# Mutating a minibinder against a cupin domain protein

The target is a cupin domain-containing protein from Actinomycetes.

Target sequence: MTTITRLYTDEQGHARFEDVDVSFLPENPPPDVMGFSQPLAASSVLFGLGPAGGSHPEQPESRRQLIIGLSGSAEVTATGETRTFGPGDVLLAEDTTGVGHSSRSTVGFVAAVVLLEPPGV

Starting minibinder: SKLRMIEANLRIMEEDLAIARRRKGEVERRLKRLKASGDPATAEEIARVERILTSADSRVEFYENMIDRLRAMRREAQ

Computed backbone of the complex, before any changes:
């Protein structure tokens, strides 16, 4: 069972965290079969570097994106709640309207950033 | 090459800036409509939308600054 963190904008314009379990089909594959999640349509993948001591104020993302921690760590704050993301942590950032989130990194970080297409049918 | 890398990043960030500017404009129009109503019952919503506008502007400024930096790097690489 793999859990990722999602950011979304609530009805009042505030960014909120939620935990999302990734589902696989088949759920319990035998040794000779792989399980796969719902695919996410994407346009580009890039790597982001956040310097040590860097930060940004509350702002929404321009596009839905998946942020996969590779090294270091970042602290992300949404509506007074703070979570830390390090290597292997996955953030699905979908707060594309509203107040958005802030972040900071004491040690710096590197992440893979997957720019996602709008949700499909 | 370094120049191709700079240009590829400019294309992505210019697209994102356009998105950010469009969304900021939508928030500005919403705020203008709320203020034009003159209804004191909207005071709390005006404050909320002004905060959203500040956040939208912060995203625009983020891309503007990144693009300015990339353009300066492009000039030095030529």
């Amino acid at each position: 069972m793999t859990t990722i963190t999602r950011l979304y904008t609530d009805e009042q314009g505030h960014a909120r965290f939620e935990d999302v379990d990734v589902s696989f089909l088949p759920e319990n594959p035998p040794p000779d079969v792989m399980g796969f999640s719902q695919p996410l349509a994407a346009s580009s993948v890039l790597f982001g570097l956040g310097p040590a001591g860097g930060s940004h104020p509350e702002q929404p993302e321009s596009r839905r994106q998946l942020i996969i921690g590779l090294s270091g760590s970042a602290e992300v704050t949404a509506t007074g709640e703070t979570r830390t993301f390090g290597p292997g942590d996955v953030l699905l950032a979908e707060d594309t309207t509203g107040v958005g989130h802030s972040s900071r990194s004491t040690v710096g970080f590197v992440a893979a950033v997957v720019l996602l297409e709008p949700p499909g049918v | 090459s370094k120049l191709r890398m700079i240009e590829a990043n400019l294309r992505i960030m210019e697209e994102d800036l356009a998105i950010a500017r469009r969304r900021k404009g939508e928030v500005e129009r919403r705020l203008k409509r709320l203020k034009a109503s003159g209804d004191p019952a909207t005071a709390e919503e005006i404050a909320r939308v002004e905060r959203i506008l500040t956040s939208a502007d912060s995203r625009v400024e983020f891309y503007e600054n990144m693009i300015d930096r990339l353009r300066a790097m492009r000039r030095e690489a030529q």

All structures and binding effects described here come from computation, not measurement.

## Along the two binder helices

With Arg48Leu, Ile52Thr and Ala56Phe in its second helix, does the binder still hold onto the target as well as before? Yes, about as well, by prediction. Leu48 gives up arginine's hydrogen bond to target Gln12 but rests against Gln12 and His14. Thr52 keeps the contact with target Gly98, and Phe56 leans on target Pro60, which alanine only grazed.

Elsewhere, binder Ile12 settles against target Leu115, while binder Arg23, Ser58 and Arg59 lose some contact. Gains and losses may cancel, and the starting design remains the reference.

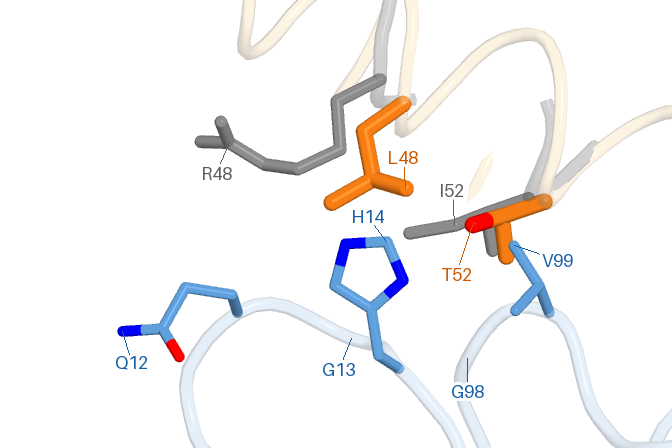
Arg48Leu and Ile52Thr near target Gln12, His14 and Gly98, with old side chains in gray, new ones in orange and target residues in blue. These views use one predicted model apiece and draw its polar contacts as dashes; the description keeps to bonds found in a majority of the models.

Do Ile12Met and Ile52Val undermine what the reference does well? Yes, severely: the model can no longer place the binder with confidence. Ile12, in the first helix, only brushed target Ser44, Arg63 and Leu115, while Ile52 lay against target Gly98. Since position 52 has already accepted the similarly small threonine, these contacts do not explain so large a loss.

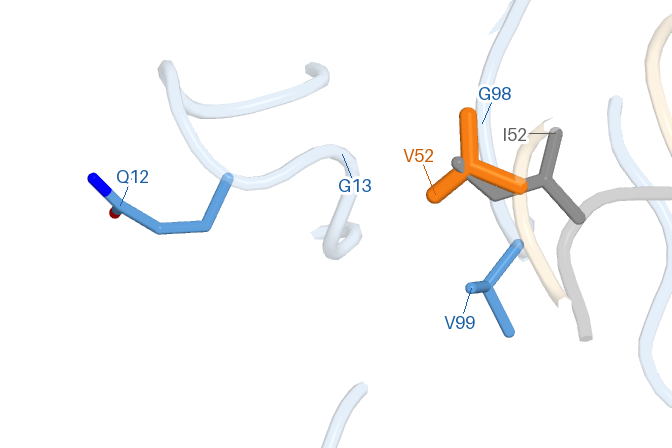
Ile52Val beside target Gln12, Gly13, Gly98 and Val99.

Do Ile12Val, Asp16Glu and Ile19Pro strengthen the binder's hold? No, the prediction is far worse, and no reliable complex emerges. In the reference, binder Asp16 has a backbone hydrogen bond with target Ser62 and a salt bridge with target Arg63, and binder Ile19 covers both residues. Proline lacks the backbone NH that a helix needs and may distort this stretch, although the other mutations could contribute too.

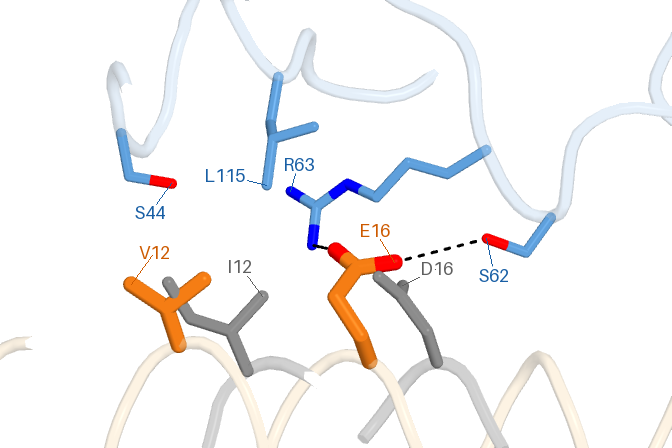
Asp16Glu and Ile12Val with target Ser44, Ser62, Arg63 and Leu115.

Does a mutant carrying Asp16Phe and Ile19Phe hold on as well as the reference? No, it fares far worse in the model, which finds no trustworthy way to dock it. Phenylalanine cannot replace the charge that Asp16 offers target Arg63, and two rings a helical turn apart may crowd the loop around target Ser62.

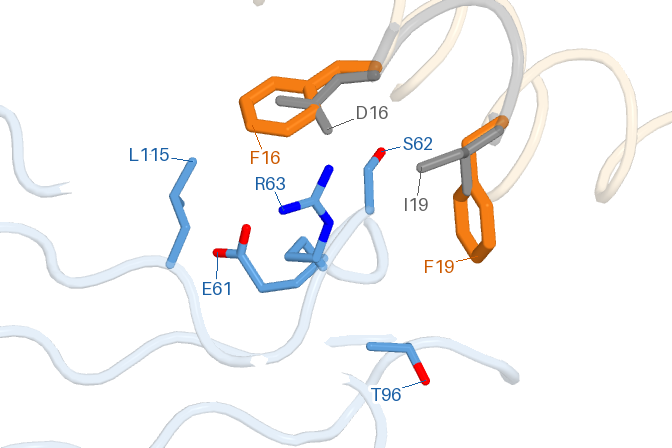
Asp16Phe and Ile19Phe facing target Glu61, Ser62 and Arg63.

## Around the target loops at Ser62 and Thr97

Do Arg23His, Arg59Leu and Tyr63His undermine the existing interface? No, they are predicted to build on it. Binder Arg23 hydrogen-bonded to the backbone of target Glu61, Ser62 and Thr96, whereas His23 rests on target Thr97. In the second helix, Leu59 drops arginine's salt bridge with target Glu61 and its hydrogen bond to the Pro60 backbone, and nestles against target Gln59, Pro60 and Ser62. Binder His63 only skims Ser62, where tyrosine made fuller contact.

Compact side chains may suit these loops better than long, flexible arginines, though no single mutation can take the credit. All three carry forward into the new reference.

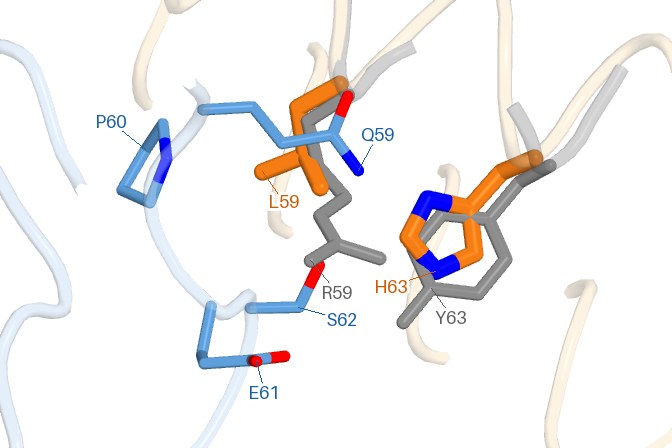
Arg59Leu and Tyr63His along target Gln59, Pro60, Glu61 and Ser62.

Do Asp16Glu, His23Gln and Ser58Asp tighten the grip? No, predicted binding gets much weaker. Glu16 keeps aspartate's contacts and even adds a hydrogen bond to target Ser62. Gln23 trades the contact with target Thr97 for a hydrogen bond to the Thr96 backbone. Binder Asp58 loses serine's hydrogen bond to target Gln59 and sits loosely near target Glu58, where like charges may repel. Preserving one residue's contacts does not guarantee a good interface.

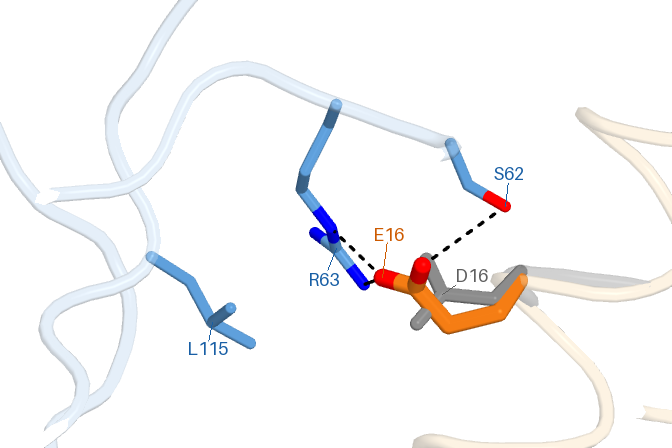
Asp16Glu next to target Ser62, Arg63 and Leu115.

With Arg48Ala and Leu59Glu, is the target held as well as before? No, less well, according to the model. Alanine is too short to keep binder Arg48's contact and hydrogen bond with target Gln12. Glu59 gains hydrogen bonds to target Ser62 but no longer lies against target Gln59. It also brings a negative charge to an already acidic loop, which may offset the new bonds.

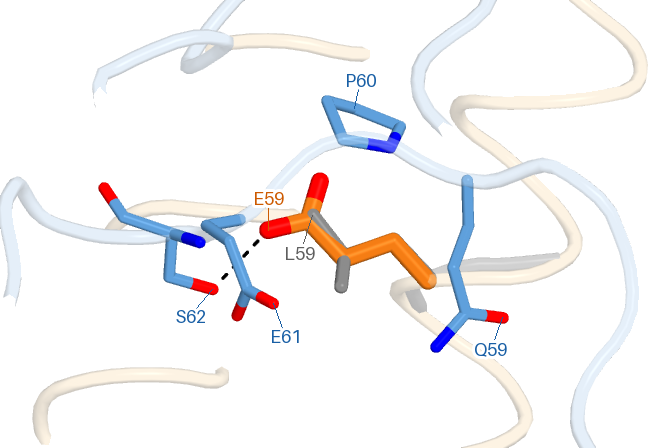
Leu59Glu against target Gln59, Pro60, Glu61 and Ser62.

Do Ile12Val, Ile19His and Ser58Gln undermine the reference? Yes, the computed loss is large. Binder Ile12 now lies against target Leu115, which the shorter valine scarcely reaches. His19 loses isoleucine's snug fit over target Ser62 and Arg63. Binder Gln58 swaps the hydrogen bond with target Gln59 for one to the Glu58 backbone and a contact with target Pro57. That exchange apparently cannot make up for the looser first helix.

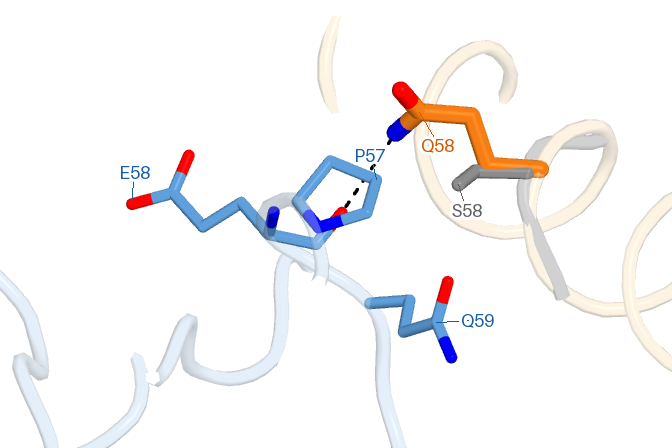
Ser58Gln near target Pro57, Glu58 and Gln59.

Do Ser55Leu, Leu59Val and His63Asn strengthen binding? No, the prediction deteriorates sharply and leaves the binder's position uncertain. Binder Ser55 ties two target loops together by hydrogen-bonding to the backbones of Glu58 and Val99, and leucine is bulkier and has no hydroxyl for the job. Val59 also has less reach than leucine toward target Gln59 and Pro60, while binder His63 had little contact to lose.

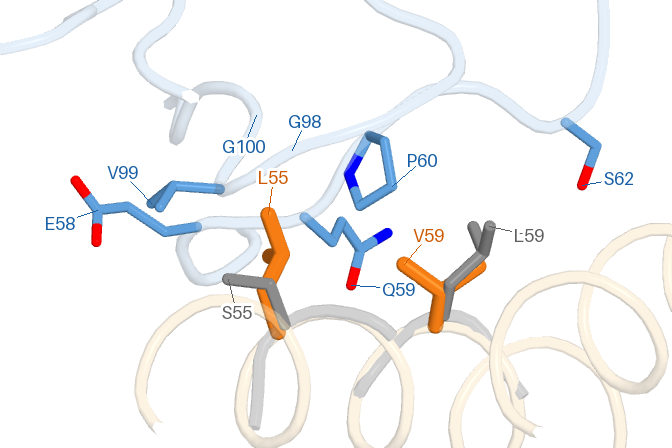
Ser55Leu and Leu59Val laid onto the reference pose, near target Glu58, Gln59, Pro60 and Val99.

Does the Glu15Trp and Asp16Asn mutant keep the reference's hold? No, it is predicted to do far worse, with no dependable binding arrangement. Binder Glu15 and Asp16 both form salt bridges with target Arg63. Asparagine keeps aspartate's shape without its charge, and tryptophan is large and neutral, so the arginine probably loses its charged partners.

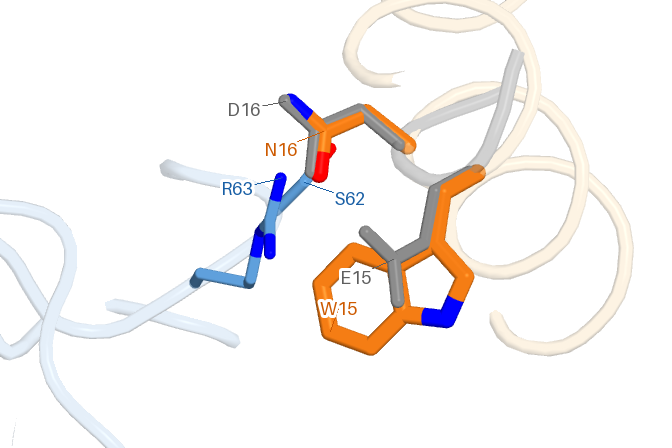
Asp16Asn and Glu15Trp laid onto the reference pose beside target Ser62 and Arg63.

Do His23Tyr and Met73Ile undermine what already works? No, they improve on it in the prediction. Tyr23 keeps histidine's contact with target Thr97 and adds a hydrogen bond to the backbone of target Gly98, plausibly because its hydroxyl reaches farther. Position 73, late in the second helix, has no lasting contact with the target before or after. Tyrosine is thus the likelier cause, although it is never tested alone. Both mutations join the reference.

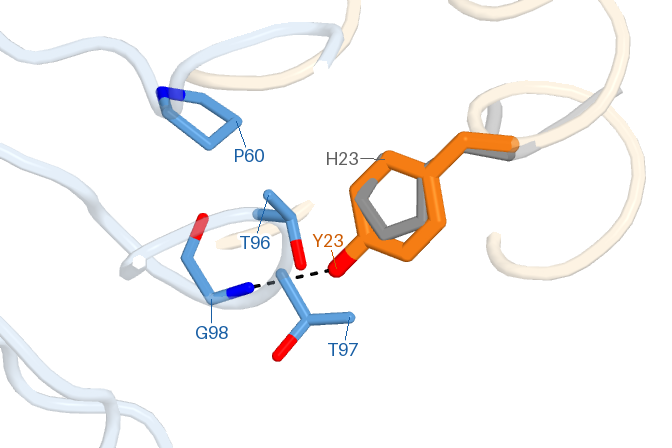
His23Tyr with target Pro60, Thr96, Thr97 and Gly98.

## The edge near target Glu58 and Val99

Do Glu7Gln and Arg51His strengthen the hold? No, predicted binding stays roughly where it was. Binder Arg51 formed a salt bridge with target Glu58 in the starting design but makes no persistent contact in the current reference. His51 hydrogen-bonds to Glu58 and rests on target Val99, while binder position 7 stays out of contact. The added contacts bring no clear benefit, and the reference stands.

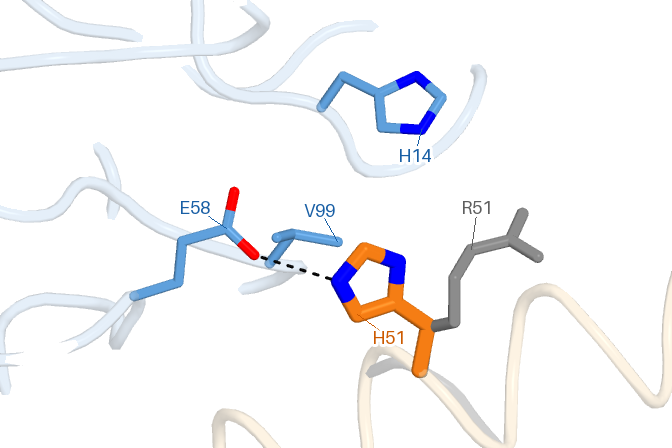
Arg51His near target His14, Glu58 and Val99.

With Ala8Asp alongside Glu7Gln and Arg51His, does the binder hold on as well as the reference? Yes, the model puts them about level. His51 again meets target Glu58 and Val99, and neither Gln7 nor Asp8 engages the target. This early part of the first helix seems to tolerate changes in charge, but none of these mutations is kept.

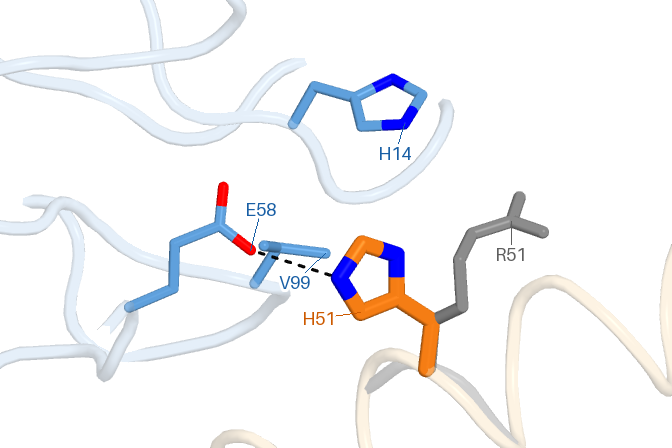
Arg51His with target His14, Glu58 and Val99, in the mutant that includes Ala8Asp.

## Along the target's Gln59 to Arg63 stretch

Do Leu59Arg, Phe62Tyr and Ala77Leu undermine the reference? Yes, the modelled hold weakens. The restored Arg59 leaves target Gln59, lies along target Pro60, Glu61 and Ser62, and hydrogen-bonds to the backbone of Glu61 and Thr96. Binder His63 also gains a hydrogen bond to Ser62. Binder position 62 still only grazes target Gln59, and position 77 stays clear of the target. Leucine's fit may be worth more than the extra polar bonds.

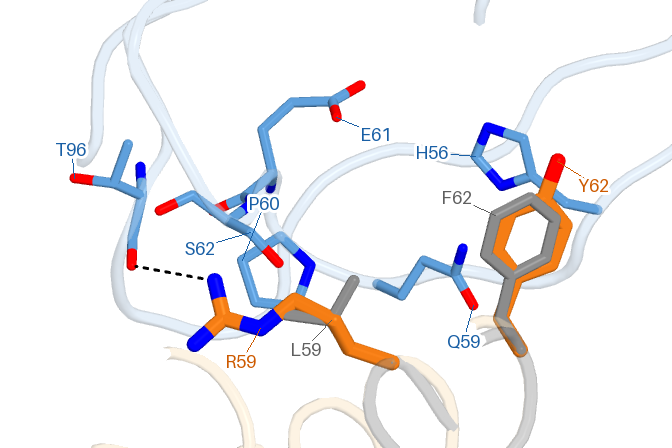
Leu59Arg and Phe62Tyr with target Gln59, Pro60, Glu61, Ser62 and Thr96.

Do Asp16Gln, Ile19Asn and Ile52Trp strengthen binding? No, it is predicted to weaken. Gln16 still touches target Ser62 and Arg63 but loses the backbone hydrogen bond and the salt bridge. Asn19 stays against Ser62 and adds a hydrogen bond to its backbone. Trp52 extends from target Gly98 to Gly13, binder Leu59 picks up Ser62, and binder Arg48 loses its close fit against target Gln12. The missing salt bridge is a plausible cost, perhaps softened by the new contacts.

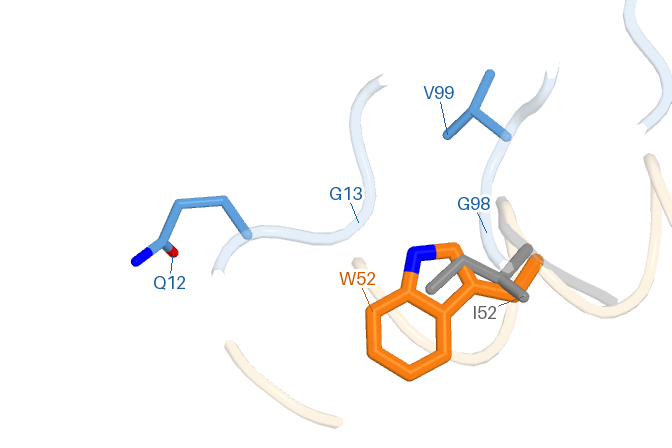
Ile52Trp among target Gln12, Gly13, Gly98 and Val99.

Does the Arg51Tyr and Leu59Ile mutant hold the target as well as before? No, its predicted hold is much poorer. Tyr51 meets target Glu58 and Val99 as histidine did, and Ile59 touches target Gln59 and Pro60 as leucine did. However, binder Ser55 loses its hydrogen bond to the Glu58 backbone. The larger ring or isoleucine's branch near the backbone may shift the fit, though the contacts do not fully explain the drop.

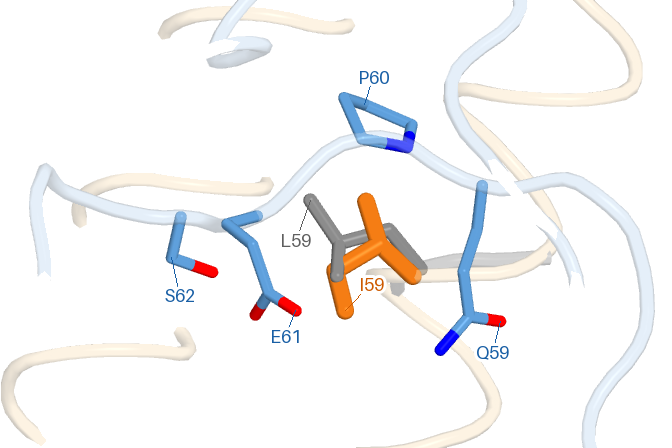
Leu59Ile beside target Gln59, Pro60, Glu61 and Ser62.

Do Glu15Lys, Asp16Asn and Phe62Met undermine the interface? Yes, the prediction is far worse and gives no credible placement. Both acidic partners of target Arg63 are gone, and lysine would put a like charge beside it. Binder Phe62 made only glancing contact with target Gln59, so the charge changes seem the likelier cause.

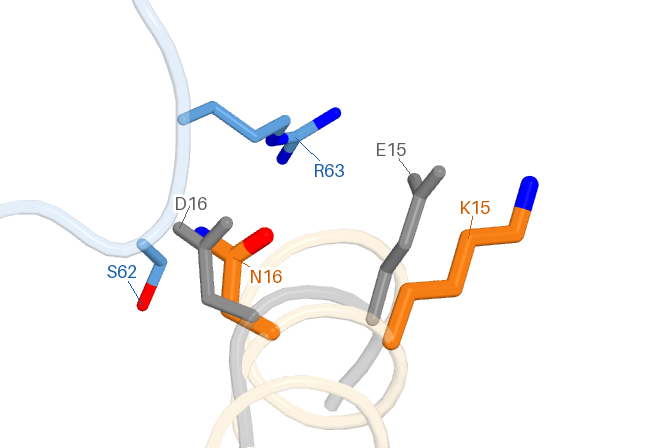
Asp16Asn and Glu15Lys laid onto the reference pose by target Ser62 and Arg63.

## What this target wants from a binder

The best design carries Arg23Tyr, Arg59Leu, Tyr63His and Met73Ile. It is predicted to bind far better than the starting design, with a confidently modelled interface.

Final minibinder: SKLRMIEANLRIMEEDLAIARRYKGEVERRLKRLKASGDPATAEEIARVERILTSADSLVEFHENMIDRLRAIRREAQ

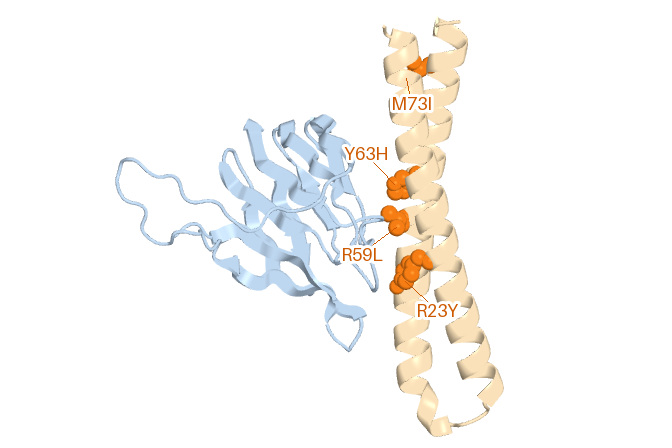
The final complex, with the target in pale blue, the binder in pale orange and side chains that differ from the start as orange spheres.

On the binder's first helix, the predictions favor acidic Glu15 and Asp16 facing target Arg63, with Asp16 also engaging target Ser62. They favor hydrophobic Ile19 over Ser62, and Tyr23, whose ring and hydroxyl suit the target's Thr97 and Gly98.

On the second helix, they favor small hydroxyl side chains at Ser55, for the backbone of target Glu58 and Val99, and at Ser58, for target Gln59. Leucine is the preferred residue at 59, against target Gln59 and Pro60. Binder Arg48 and Ile52 meet target Gln12 and Gly98, though leucine and threonine there are tolerated in one mutant.

Because mutations came in groups, these preferences are inferences. The predictions argue against removing the acids opposite target Arg63, putting proline in the first helix, enlarging the two serines, or replacing Leu59 with a charged or beta-branched residue. They also caution against chasing extra hydrogen bonds, which repeatedly appear in mutants with weaker predicted binding.